The target is a PPE family domain-containing protein from Pseudomonadota, possibly just one domain of it: MAELAAPMGEWAVESLIQGAWMREYHEWEKATKSYFDGQCSRAGTAKPDWKGKVPGITRAASHVDRVRAQLSLFSATISEGTLAILDEQRNRINVAKHEDEYFATEQDYLDLINAVSAFWNELATQEEFTMSR

The starting binder is a nanobody, numbered sequentially along its chain: QVQLQESGGGLVQAGGSLRLSCAASGSISGIYGMGWYRQAPGKQRELVAHSSENGTTNYADSVKGRFTISRDNAKNTVYLQMNSLKPEDTAVYYCNAFVRDDDGSFERYWGQGTQVTVSS

All structures and binding effects here come from computation, not measurement.

The nanobody sits mainly against helices. Its CDR3 residue Phe98 packs on the target's Tyr35, Trp120, Leu123 and Ala124, and Phe106 on Ala31 and Trp120. Nearby, Glu107 forms a salt bridge with target Arg42, and Arg108 hydrogen-bonds to the backbone of Leu123, Ala124 and Gln126. Elsewhere on the binder, Tyr32 rests on Trp120, Tyr37 on Glu127 and His50 on Thr125, while His50 also hydrogen-bonds to the Ala124 backbone and Glu53 to Asn121.

Each candidate is built from and compared with the incumbent, the best design so far.

## Positions 98 and 106

Q: Is binding enhanced by Phe98Tyr with Phe106Ile?

A: No, it is predicted to diminish. Both CDR3 rings packed on target Trp120, and the candidate has no reliable pose. A hydroxyl in greasy surroundings or a lost ring could be responsible.

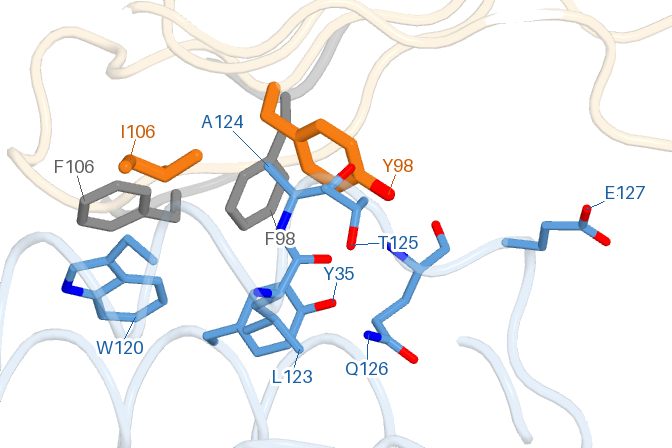
Phe98Tyr and Phe106Ile overlaid on the earlier pose near Tyr35 and Trp120, with old side chains gray, new ones orange and target residues blue. Each close-up shows one of several predicted models, with close polar atoms joined by dashes; the description keeps to bonds found in a majority of the models.

## Positions 52 and 107

Q: Could Ser52Asn with Glu107Ser weaken the interaction?

A: Unlikely; predicted binding stays similar, and the incumbent remains. In CDR2, Ser52 only grazed target Asn121, whereas Asn52 packs against it and hydrogen-bonds to its backbone. Ser107 gives up the Arg42 salt bridge. Gain and loss may cancel, or both may be minor.

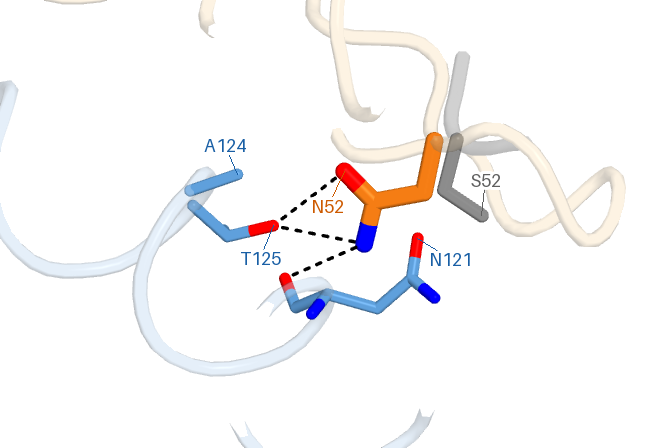
Ser52Asn with target Asn121, Ala124 and Thr125.

## Positions 106 and 107

Q: I only have budget for variants that improve binding. Does Phe106Trp with Glu107Ile qualify?

A: It doesn't; computed binding goes down, with no dependable pose. Tryptophan may be too bulky against target Ala31 and Trp120, and isoleucine cannot pair with Arg42.

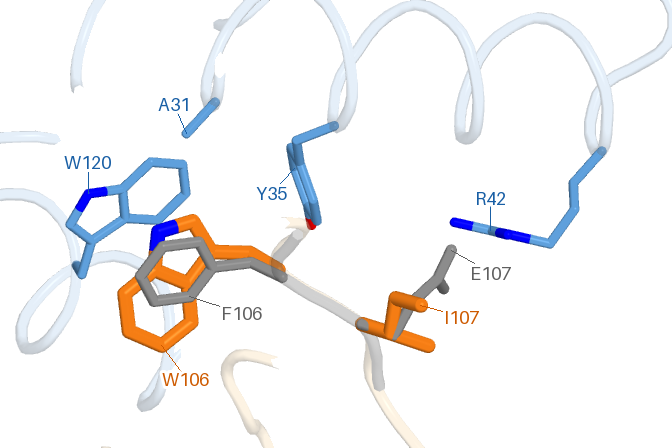
Phe106Trp and Glu107Ile on the earlier pose, near target Ala31, Arg42 and Trp120.

## Positions 107 and 108

Q: Does Glu107Arg with Arg108Ser do anything to binding?

A: Yes, it is expected to weaken it, and placement becomes uncertain. Arg107 may repel target Arg42, while serine is probably too short for Arg108's backbone hydrogen bonds.

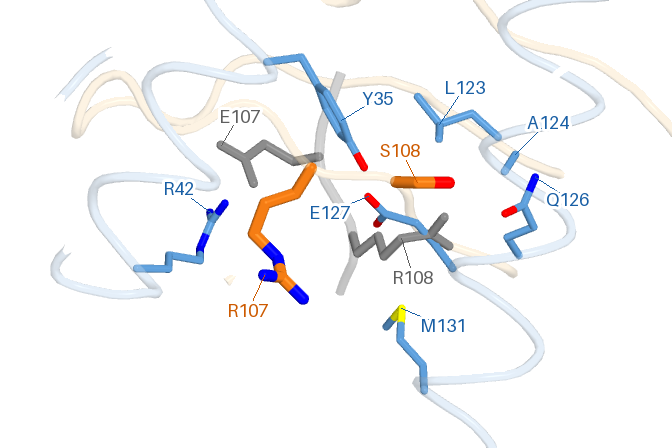
Glu107Arg and Arg108Ser with target Arg42, Leu123, Ala124 and Gln126.

## Positions 101 and 102

Q: Is binding enhanced by Asp101Thr with Asp102Arg?

A: Yes, predicted binding is enhanced, and this becomes the incumbent. Neither CDR3 position touches the target steadily before or after, so contacts don't explain it. Shedding negative charge might suit this acidic target.

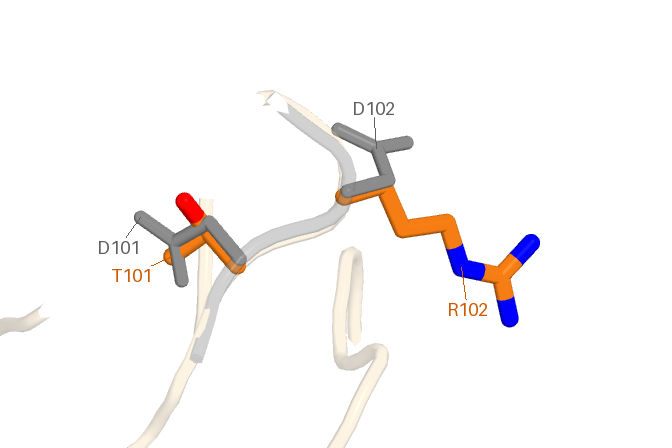
Asp101Thr and Asp102Arg, with no target residue close enough to draw.

## Positions 32 and 54

Q: Could Tyr32Asn with Asn54Leu weaken the interaction?

A: Yes, it likely weakens it greatly, and no trustworthy pose emerges. CDR1 loses the ring that lay on target Trp120, and CDR2 turns greasy where it brushed the polar Asn121.

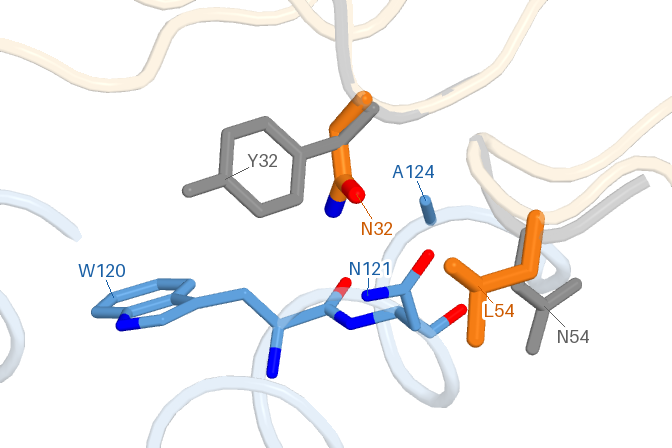
Tyr32Asn and Asn54Leu on the earlier pose, near target Trp120 and Asn121.

## Positions 33 and 58

Q: On my budget, does Gly33Leu with Asn58Lys qualify as an improvement?

A: It qualifies; modelled binding goes up, and both substitutions join the incumbent. Gly33 scarcely reached target Ala124, but leucine packs on Ala124 and Thr125, plausibly filling a gap. Lys58 loses asparagine's faint touch on Thr125, though its charge might contribute.

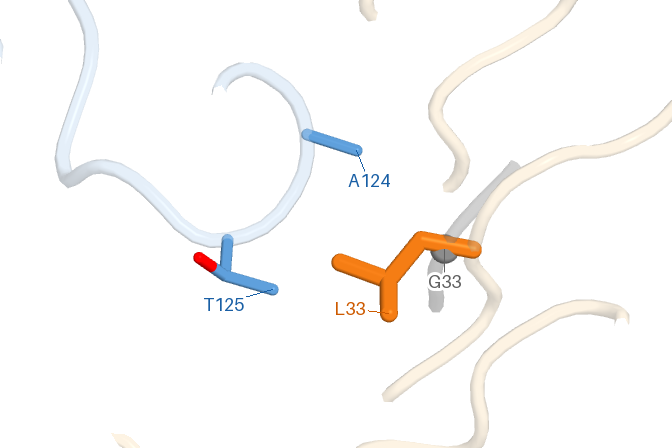
Gly33Leu with target Ala124 and Thr125.

## Positions 30 and 107

Q: Does Gly30Arg with Glu107Gly affect binding at all?

A: Yes, it is predicted to weaken it sharply, leaving the pose unresolved. Neither position has a steady contact in the incumbent, where Glu107 no longer holds target Arg42. Removing one glycine and adding another may disturb the loops' shapes.

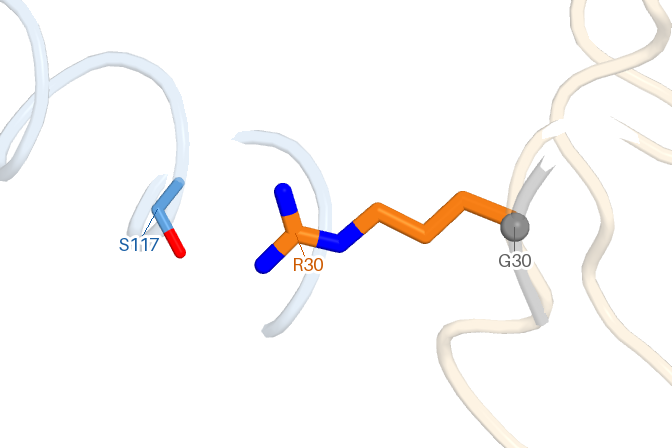
Gly30Arg on the earlier pose, near target Ser117.

## Positions 32 and 107

Q: Is binding enhanced by Tyr32Trp with Glu107Arg?

A: No, predicted binding is greatly diminished, without a credible pose. Tyr32 now packs on target Trp120 and Asn121, where a larger ring may not fit. Arg107 could share the blame.

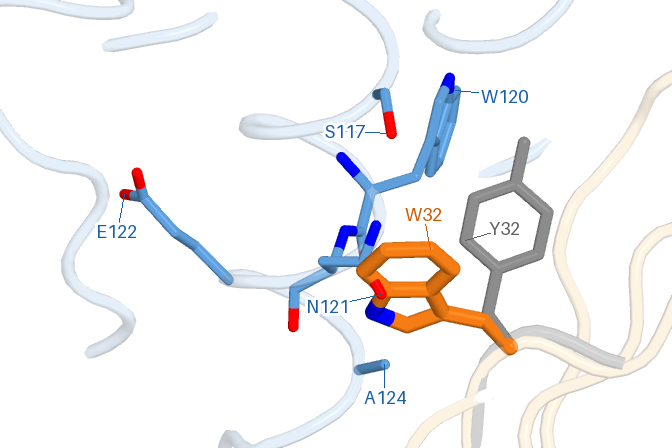
Tyr32Trp on the earlier pose, near target Trp120 and Asn121.

## Positions 53 and 98

Q: Could Glu53Leu with Phe98Met weaken the interaction?

A: Yes, it likely weakens it severely, and the pose is uncertain. Leucine cannot make Glu53's side-chain hydrogen bond to target Asn121, and flexible methionine may poorly replace a flat ring against Tyr35 and Trp120.

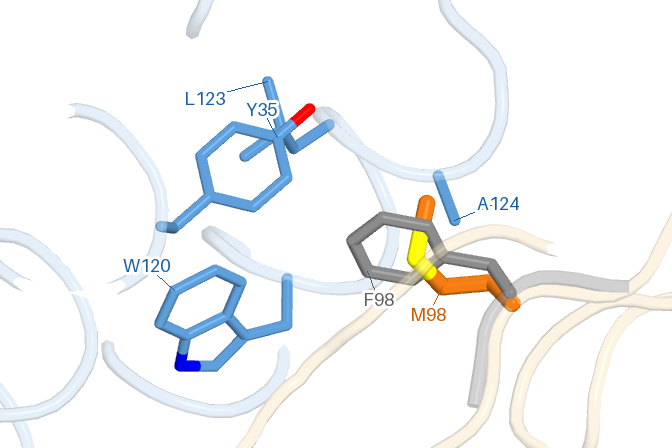
Phe98Met on the earlier pose, near target Tyr35, Trp120, Leu123 and Ala124.

## Positions 50 and 108

Q: I can only pay for better binders. Does His50Ser with Arg108Leu qualify?

A: It doesn't; computed binding drops steeply, with no settled pose. Serine offers less surface to target Thr125. Leucine can supply neither Arg108's backbone hydrogen bonds nor the salt bridge it now makes with Glu128.

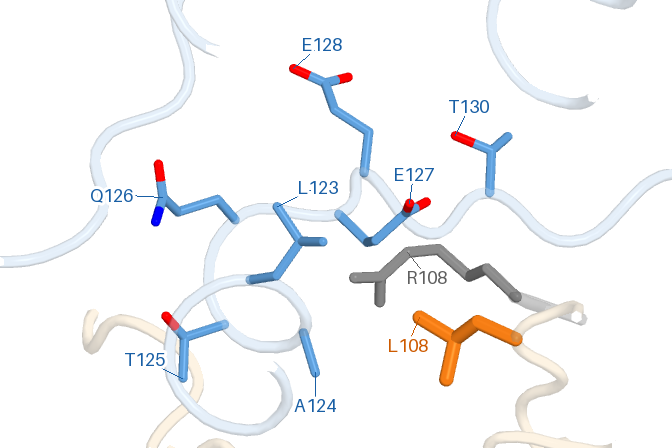
Arg108Leu with target Leu123, Ala124, Gln126 and Glu128.

## Positions 107 and 108 again

Q: Does Glu107Phe with Arg108Lys do anything to binding?

A: Yes, it is expected to weaken it considerably, and no firm pose results. Lysine keeps the charge but lacks arginine's forked tip, which can bond several backbone oxygens at once. Phe107, replacing a residue without steady contacts, may also matter.

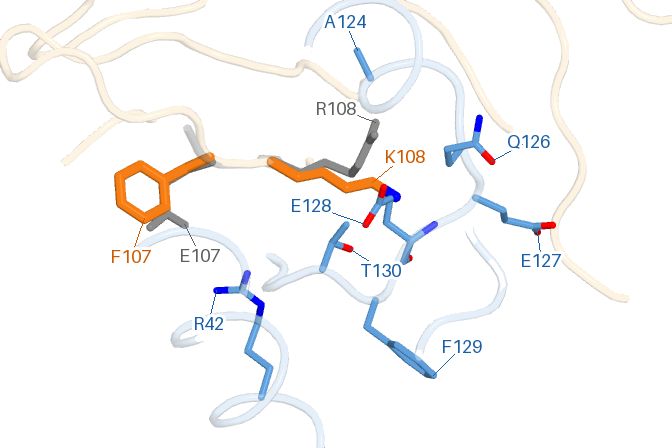
Glu107Phe and Arg108Lys on the earlier pose, near target Arg42, Gln126 and Glu128.

## Positions 108 and 109

Q: Is binding enhanced by Arg108Lys with Tyr109Arg?

A: No, modelled binding is much diminished, and placement is unreliable. Tyr109 had no steady target contact. A second setback with Lys108 suggests that charge alone cannot replace arginine's hydrogen bonds, though neither candidate isolates it.

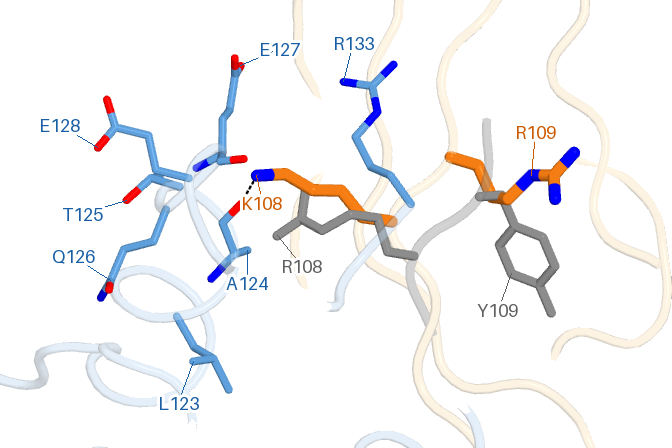
Arg108Lys and Tyr109Arg with target Ala124, Gln126 and Glu128.

## Positions 101 and 106

Q: Could Thr101Gly with Phe106Pro weaken the interaction?

A: Yes, it likely weakens it drastically, with no convincing pose. Proline removes the aromatic face from target Ala31 and Trp120. Thr101 had no steady contact, but glycine and proline could both reshape CDR3.

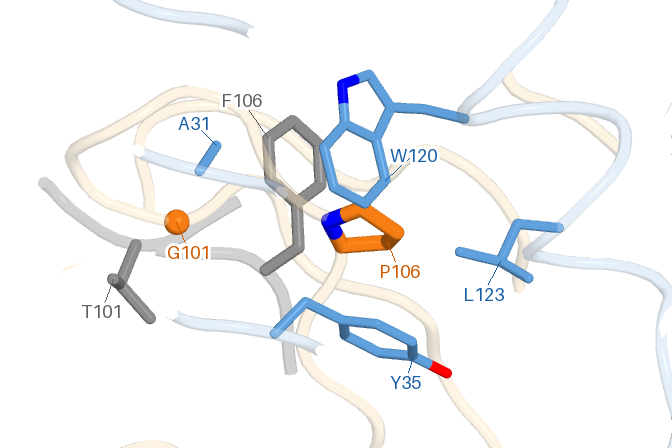
Thr101Gly and Phe106Pro on the earlier pose, near target Ala31 and Trp120.

## Positions 33 and 109

Q: If I fund only gains in binding, does Leu33Phe with Tyr109Leu qualify?

A: It doesn't; predicted binding falls a long way, and the pose is in doubt. Phenylalanine may crowd target Ala124 and Thr125, where leucine fitted. Tyr109, without steady contacts, might support the loop.

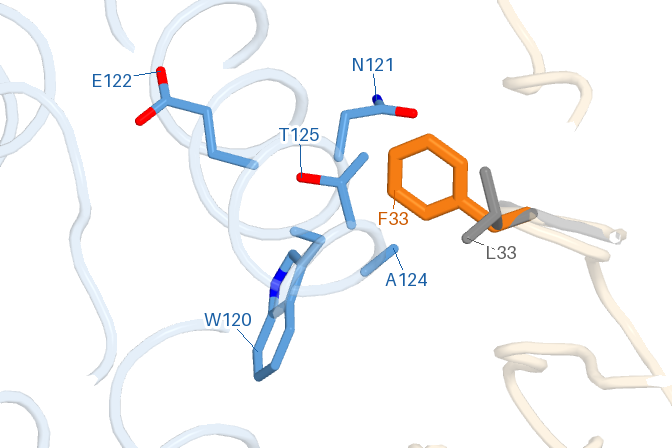
Leu33Phe on the earlier pose, near target Ala124 and Thr125.

## Positions 33 and 53

Q: Does Leu33Val with Glu53Leu change binding at all?

A: Yes, it is computed to weaken it heavily, with no secure pose. Valine may fall short of target Ala124 and Thr125, and Leu53 again forfeits the side-chain hydrogen bond to Asn121.

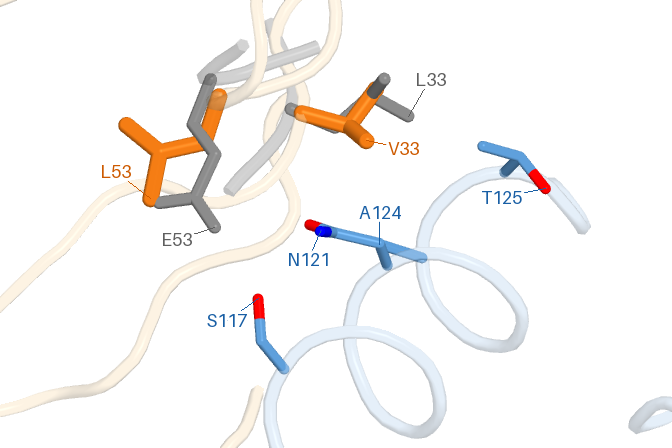
Leu33Val and Glu53Leu with target Asn121, Ala124 and Thr125.

## Positions 52 and 106

Q: Is binding enhanced by Ser52Thr with Phe106Tyr?

A: Yes, predicted binding is greatly enhanced, making this the incumbent. Tyr106 keeps the packing on target Ala31 and Trp120 and adds a hydrogen bond to Trp120. Thr52 only skims Asn121 and Thr125, but its neighbours Glu53 and Asn54 gain backbone hydrogen bonds to Asn121, and Asn54 packs on it. Arg108 loses its bond to Leu123. Either substitution, or both, may drive the gain.

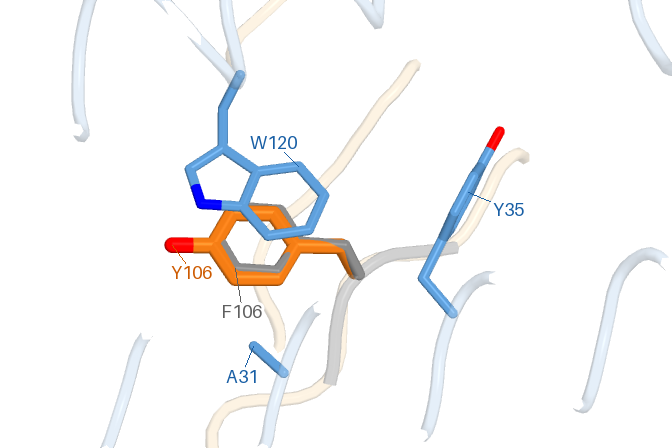
Phe106Tyr with target Ala31, Tyr35 and Trp120.

## Positions 33 and 106

Q: Could Leu33Phe with Tyr106Leu weaken the interaction?

A: Yes, it likely weakens it greatly, and no reliable pose is found. Leu106 has neither ring nor hydroxyl for target Trp120, and Phe33 may again crowd Ala124 and Thr125.

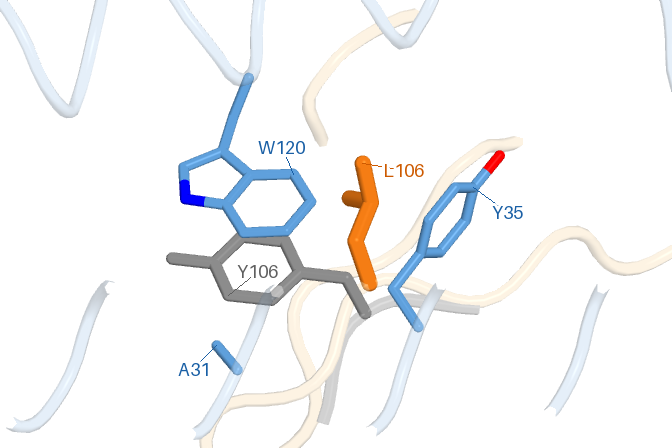
Tyr106Leu on the earlier pose, near target Ala31, Tyr35 and Trp120.

## What the target wants

The best design carries Gly33Leu, Ser52Thr, Asn58Lys, Asp101Thr, Asp102Arg and Phe106Tyr: QVQLQESGGGLVQAGGSLRLSCAASGSISGIYLMGWYRQAPGKQRELVAHSTENGTTKYADSVKGRFTISRDNAKNTVYLQMNSLKPEDTAVYYCNAFVRTRDGSYERYWGQGTQVTVSS

Its predicted binding is far better than the start's, with moderate confidence in the interface.

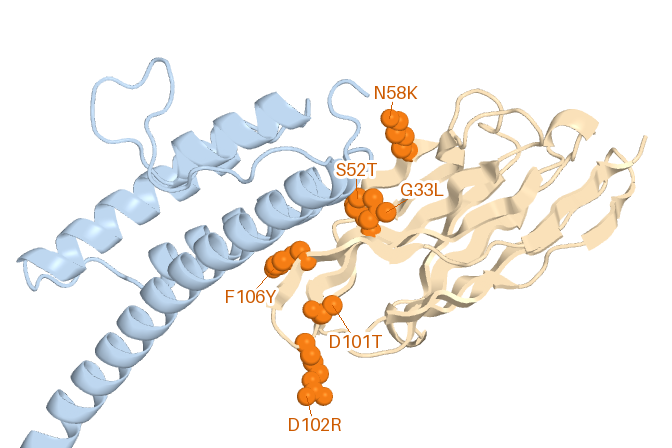
The final complex, target pale blue and binder pale orange, with side chains that differ from the start as orange spheres.

Because substitutions came in pairs, single-position preferences are inferences. The predictions favor aromatic rings around target Trp120: the binder's Tyr32, Phe98 and Tyr106, the last adding a hydrogen bond. They favor a medium hydrophobic side chain, Leu33, against Ala124 and Thr125, with His50 also on Thr125. Polar Glu53 and Asn54 suit Asn121, and Arg108 suits the backbone of Ala124 and Gln126 and the charge of Glu128.

The predictions argue against larger or non-aromatic residues at binder positions 32 and 106, phenylalanine or valine at 33, leucine at 53 or 54, and replacing Phe98 or Arg108, even with close relatives.